Substitutions in a minibinder against a DUF6527 family protein

The target, a DUF6527 family protein from Bacteroidota: MMKFKHVFMTEIPQDPEQGILYVSIQYKVVVHLCACGCKNKVVTRLSPKDWELTFDGNGITLYPSIGNWNFKCQSHYWVKNNSIIDINDKPKVEKRKKKNFFSFFKLF

The starting 81-residue minibinder: QRRRRRRAFQRAWALLDRLEEEAGGTTNLSNVFAVGYNIFGKAADARSRARFRRFVRRQFPKASDESIDEVVDAVEDVARN

Predicted starting complex, target first:
Amino acid sequence: MMKFKHVFMTEIPQDPEQGILYVSIQYKVVVHLCACGCKNKVVTRLSPKDWELTFDGNGITLYPSIGNWNFKCQSHYWVKNNSIIDINDKPKVEKRKKKNFFSFFKLF
Amino acid sequence: QRRRRRRAFQRAWALLDRLEEEAGGTTNLSNVFAVGYNIFGKAADARSRARFRRFVRRQFPKASDESIDEVVDAVEDVARN
């Protein structure tokens, strides 16, 4: 559905463009503007205890999911092969208590 | 200049790691970094600093003022450069 582009670069741009994953191996981070459109910069540190980056020659995958719980938007999504996959499942017909949000891929 | 910016980045993460280790928390350090990065990206003034400092204190209620201030300064330095 939503697909970002990616760029491998040394320096992290001060004014990143929407829809681009900026990958810096040297700084061990991936930076992008939040997929929800709020313009907040999302920083995911690449380390054994934070995010793991996989690049298959075609696209960037980040593990685990990204939860922007300290942003007003509260966006929560996967980045898989440059695609943004929204995890935020809110049934509009009926509201139920969310149960499995203690899973490690939803909490980081 | 790139070496200086890289060292500033490394220092900010090292200070965040130390703060987490001392506090024993499960706080998402990348989220904390990103909040400061966004705040200081818009304005690097006293109000922005106080806002980020309050946020860091909420994440680490028992951390020393010195540890918090070091983290705040380091993230501001990265965001401004």

The site combined target strands bearing V29, K41, V43, R45 and W51 with neighboring loops. The binder's first helix ran from target E11 and Y27 to the basic pair R45 and K49. Its second helix lay across target V43, hydrogen bonding to the backbone on either side, and its third reached target N70. All structures and outcomes here were computed, and none was tested experimentally.

The first variant combined D17S and N38K. Provided both were present, the binder's hold was predicted to loosen greatly. In the first helix, D17 had formed salt bridges with target R45 and K49. In the second, N38 had rested against target N40 and K41 and hydrogen bonded to the K41 backbone. The variant could not be placed reliably. Losing an acid and adding a base beside a basic surface seemed a poor match, though the two effects could not be separated.

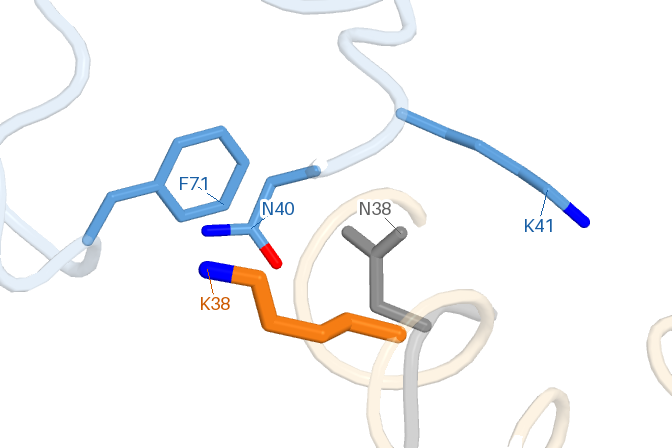
N38K near target N40, K41 and F71, with the variant laid onto the earlier pose, the old side chain gray, the new one orange and target residues blue. These views use one predicted model apiece and draw its polar contacts as dashes; the text follows the consensus of the predictions, so the two can differ.

In the presence of S30L and N38Q, predicted binding appeared much weaker than for the starting design. S30, in the second helix, had hydrogen bonded to the backbone of target R45 and touched W51. The binder now adopted a different pose, with its leucine against target I25 and F55 and its glutamine grazing target F8, M9 and T10. Both original backbone bonds from this helix were gone.

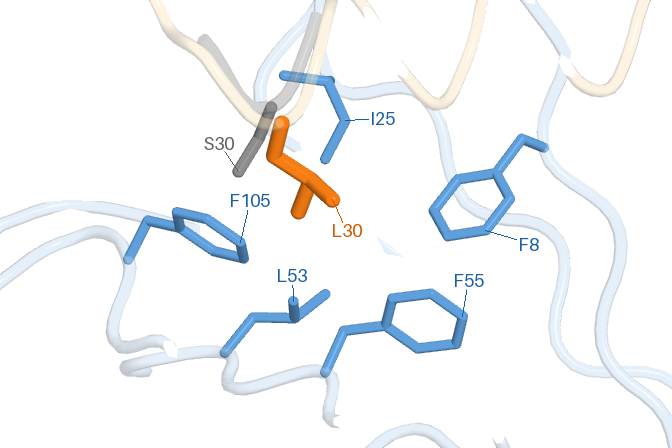
S30L near target F8, I25 and F55, with the old binder laid onto the new pose.

For R6E with N38Q, the computed effect on binding was strongly unfavorable. The glutamate still lay against target Q26 and Y27, and the glutamine kept the bond to the K41 backbone but not the snug fit against N40 and K41. Binder N31 gained contact with target N70, while the first helix lost its links from R2 to target E11 (the salt bridge) and from R5 and F9 to target I12. Either substitution could have been responsible.

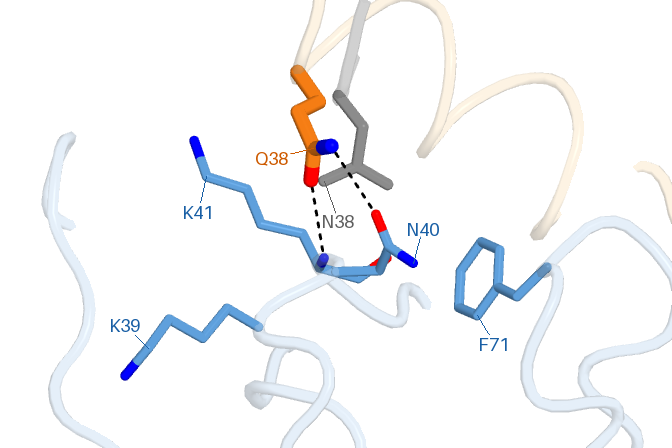
N38Q beside target K39, N40, K41 and F71.

With S30D and N38T, the predicted affinity fell steeply. No dependable pose emerged. Both second-helix side chains that had bonded to the target backbone were replaced: aspartate lacks serine's hydroxyl donor, and threonine is branched and shorter than asparagine, so plausibly neither could stand in.

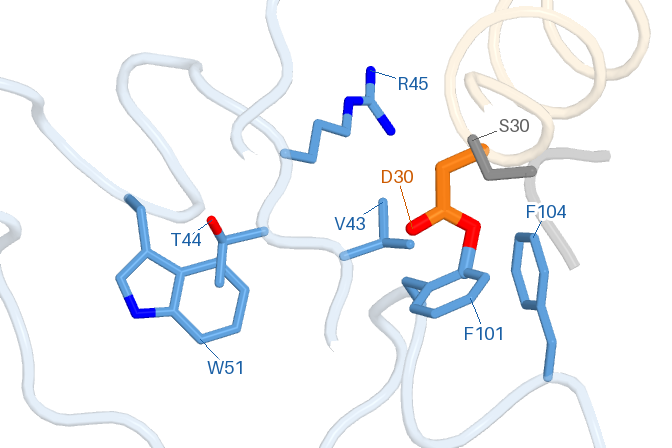
S30D near target V43, T44, R45 and W51.

If N81L was introduced, binding was expected to stay about the same. The binder's terminal residue gave up a hydrogen bond from its backbone to target Q14 and now only brushed that residue, while binder F9 drew away from target I12 and V29. These contacts apparently contributed little, and the starting design remained the running best.

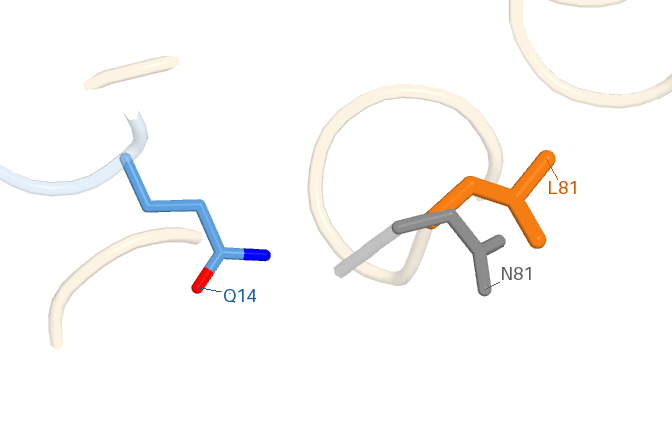
N81L beside target Q14.

Introduced together, R5A and Y37F were a predicted setback for binding. Binder R5 had made a salt bridge with target E11 and a hydrogen bond to the I12 backbone, whereas alanine merely skimmed target Y27. Phenylalanine at 37 leaned on target K41 as tyrosine had. Binder N31 picked up target N70, and binder N81 lost its bond to target Q14. The missing arginine seemed the likelier cause, though it was not isolated.

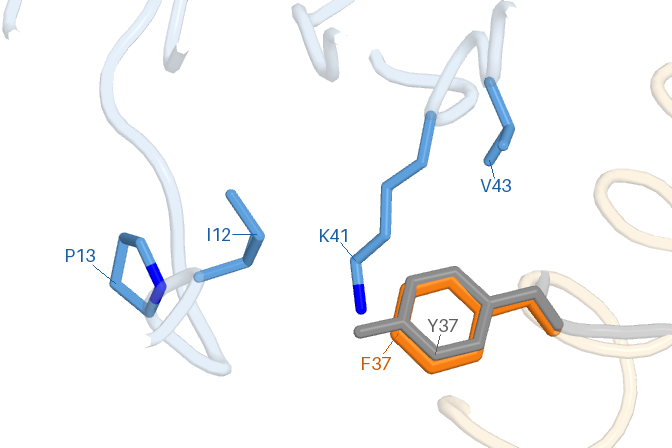
Y37F with target I12, P13, K41 and V43.

Provided F33Y and N38H were both present, the modelled hold loosened drastically. Binder F33 had covered target V43, and N38 had fitted against target N40 and K41. A hydroxyl near the valine or a bulky ring in place of the small amide might have interfered, but the pose was too uncertain to tell.

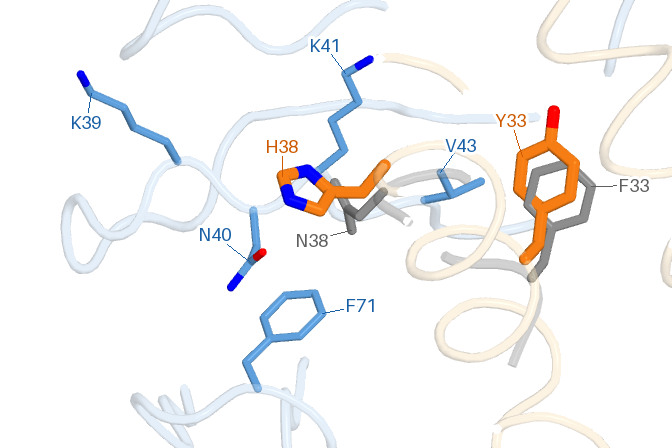
N38H and F33Y near target N40, K41 and V43.

In the presence of R6L, predicted binding appeared enhanced, and this variant became the running best. Leucine sat against target Q26 and Y27, as arginine had, while binder F9 lost touch with target I12 and V29. The contacts alone did not explain the gain. Perhaps a compact nonpolar side chain suited the tyrosine ring better than a long, flexible, charged one.

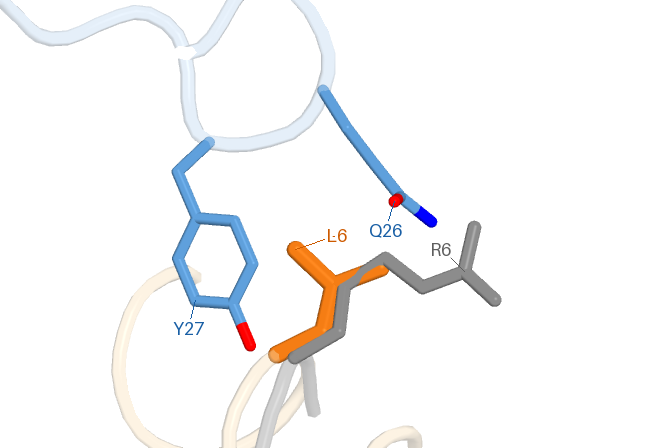
R6L beside target Q26 and Y27.

For N28T, made with R6L carried forward, the computed effect on binding was neutral. This residue lay in the loop before the binder's second helix, and threonine met target W51 just as asparagine had. The substitution was not kept.

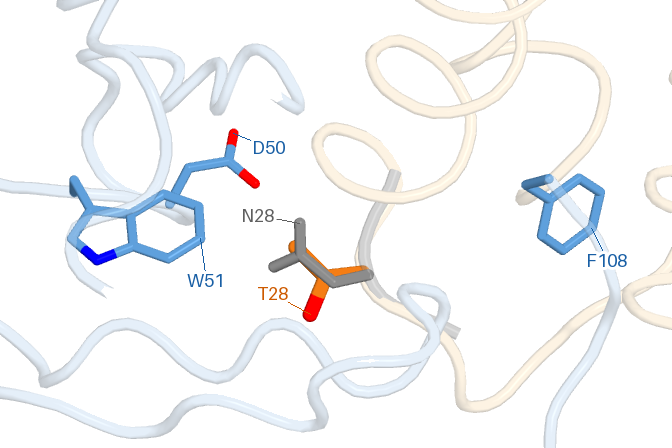
N28T near target D50, W51 and F108.

With N28H, the predicted affinity stayed about where it was. Histidine made no persistent contact with the target, which suggested that the asparagine's contact with target W51 had been worth little. The running best was unchanged.

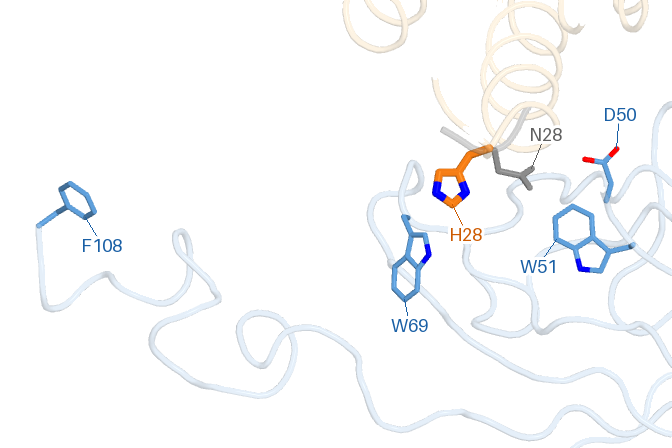
N28H with target D50, W51, W69 and F108.

If D17Q was introduced, binding was expected to weaken severely. The binder no longer had a well-defined placement. Glutamine is polar, but it is longer than aspartate and uncharged, so it could not reproduce the salt bridges to target R45 and K49. As a lone substitution, it pointed to that charge pairing as a major support of the interface.

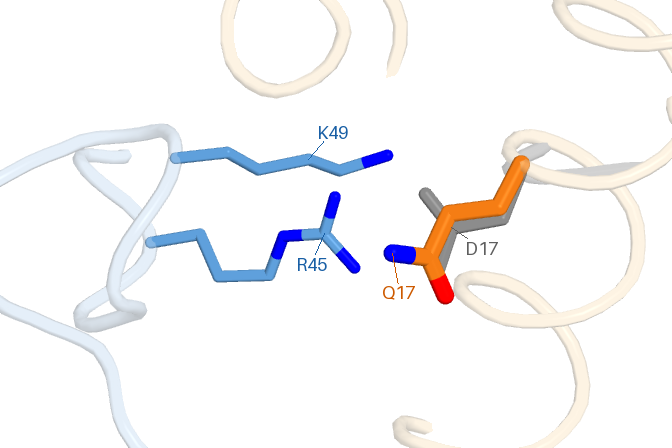
D17Q near target R45 and K49, with the variant laid onto the earlier pose.

Introduced together, W13F and N28D were a predicted improvement for binding, and both joined R6L in the running best. The first helix's tryptophan had spanned target V29, V43 and R45, whereas phenylalanine kept only R45. The aspartate made glancing contact with target W51 and G67. Meanwhile binder R5 settled against target I12, and binder A34 and V35 against target F71. The smaller ring may have let the helices seat differently, or the added acid may have suited the basic surface. Neither was tried alone.

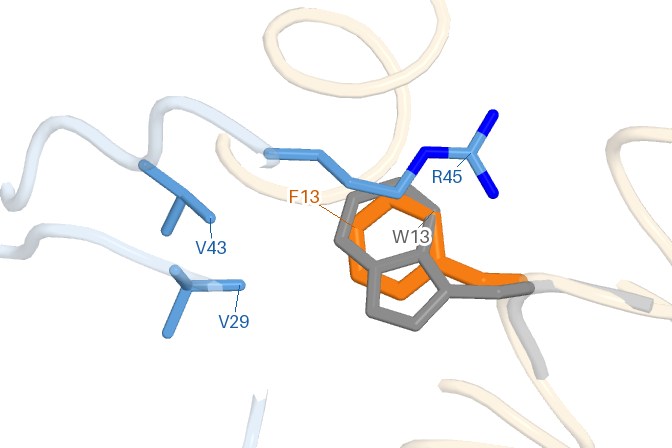
W13F beside target V29, V43 and R45.

Provided N38Q was present, this time as the only new substitution, the predicted hold loosened sharply. Glutamine preserved the hydrogen bond to the target K41 backbone but lost asparagine's close fit against N40 and K41. Binder Y37 gained a bond to the target P13 backbone, yet binder N31 lost one it had by then formed to the target N70 backbone, and binder A34 and V35 left target F71. One extra methylene seemed enough to unseat part of the second helix.

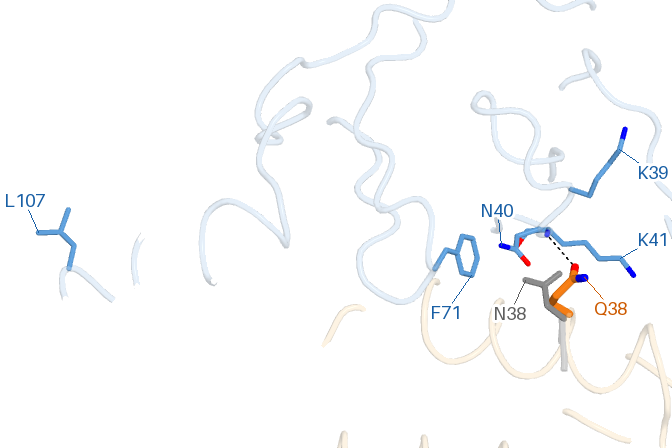
N38Q among target K39, N40, K41 and F71.

In the presence of R5K, modelled binding appeared essentially unaffected, and the running best kept its arginine. Lysine gave up the salt bridge to target E11 and the contacts with I12, only just reaching E11 and Y27. Binder R2 formed a salt bridge to target E11 instead, which may have compensated.

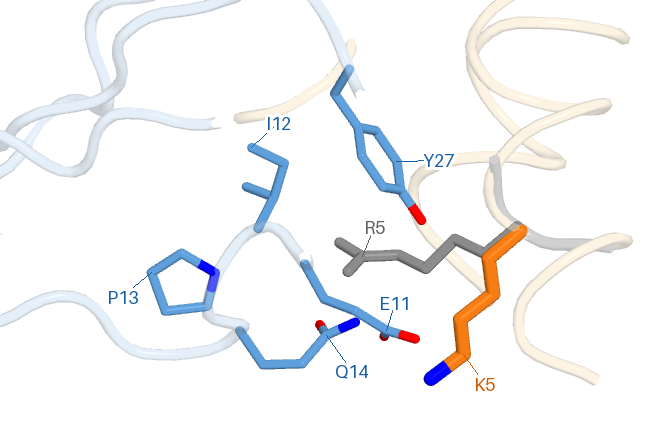
R5K near target E11, I12 and Y27.

For F9W with N31Q, the computed effect on binding was favorable, and both were carried forward. In the running best, binder F9 had reached only target Y27, and the larger indole extended to I12 and V29 as well. In the second helix, glutamine kept the contact with target N70 and the bond to its backbone, traded another N70 hydrogen bond for one to N68, and lay against N68 too. Binder R5 eased off target I12, and A34 and V35 off target F71. Fuller hydrophobic coverage, longer polar reach or both presumably outweighed those losses.

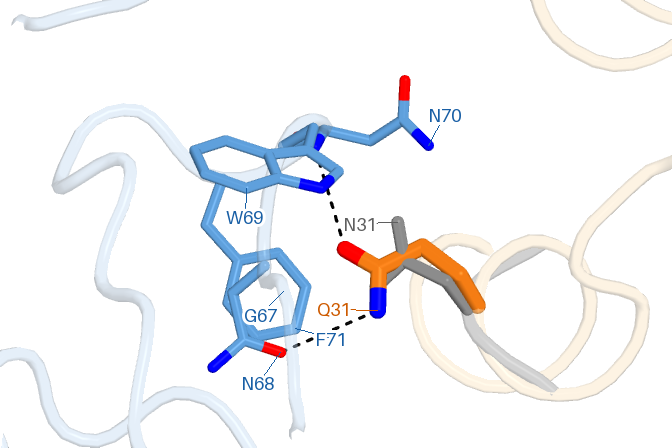
N31Q beside target G67, N68, W69, N70 and F71.

With F33Y, the predicted affinity fell. Either ring rested on target V43, so the contacts offered no explanation. The added hydroxyl may have been costly to bury beside a nonpolar side chain, and phenylalanine was retained.

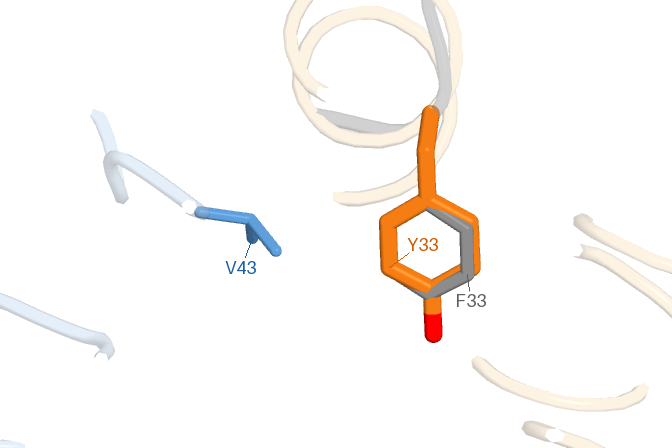
F33Y beside target V43.

If R2K and D17S were introduced, binding was expected to weaken. Lysine lay against target E11 as arginine had. Serine offered a hydrogen bond to target R45 in place of the salt bridges to R45 and K49, and binder D28 lost its contact with target W51. Given the result for D17Q, the lost negative charge was the more probable cause.

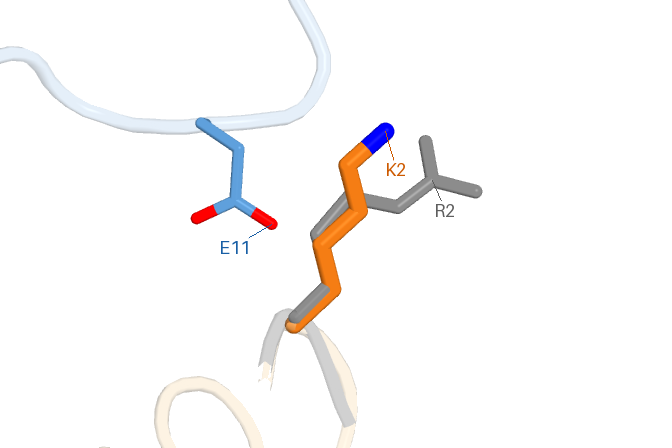
R2K beside target E11.

Introduced together, S30L and Y37E were a large predicted setback for binding. Leucine touched target R45 and W51 but could not make serine's bond to the R45 backbone. Glutamate replaced the ring's contact with target K41 by a salt bridge. Binder F13 gained target V29, but W9 lost target I12, D28 lost target W51, and Q31 lost its bond to the target N70 backbone. The new contacts evidently did not compensate, though the cost could not be assigned to one substitution.

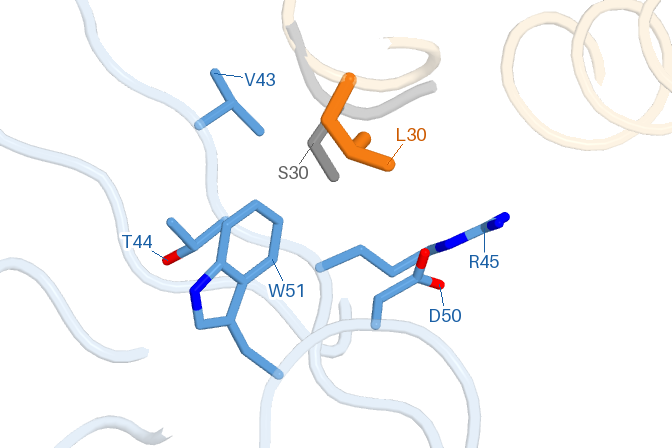
S30L near target V43, T44, R45, D50 and W51.

The best design overall carried R6L, F9W, W13F, N28D and N31Q. It had a confidently modelled interface and was predicted to bind far better than the starting design.

Its sequence: QRRRRLRAWQRAFALLDRLEEEAGGTTDLSQVFAVGYNIFGKAADARSRARFRRFVRRQFPKASDESIDEVVDAVEDVARN

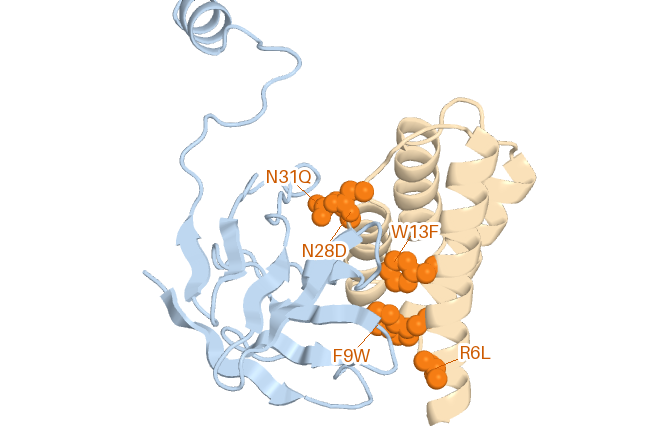
The final complex, with the target pale blue, the binder pale orange and the side chains that differ from the start as orange spheres.

Along the binder's first helix, the predictions favored nonpolar side chains flanked by complementary charges. Leucine at 6 suited target Q26 and Y27, tryptophan at 9 covered target I12, Y27 and V29, and phenylalanine at 13 lay against target R45, although each of these two aromatics arrived with a second substitution. Aspartate at 17 paired with target R45 and K49, with binder E20 also bridging to K49, and every variant that neutralized 17 fared worse. A basic residue within reach of target E11 seemed useful, with arginine or lysine tolerated at 5.

Along the second helix, they favored small polar side chains bonded to the target backbone: serine at 30 for target R45 and asparagine at 38 for target K41. Every variant replacing either fared far worse, though only 38 was changed alone. Phenylalanine was preferred to tyrosine at 33, over target V43. Glutamine at 31, facing target N68 and N70, and tyrosine at 37, against target K41, were supported only by paired substitutions, while loop positions 28 and 81 were tolerant. The predictions argued against removing the charge at 17, adding a hydroxyl at 33, or enlarging the side chains at 30 and 38.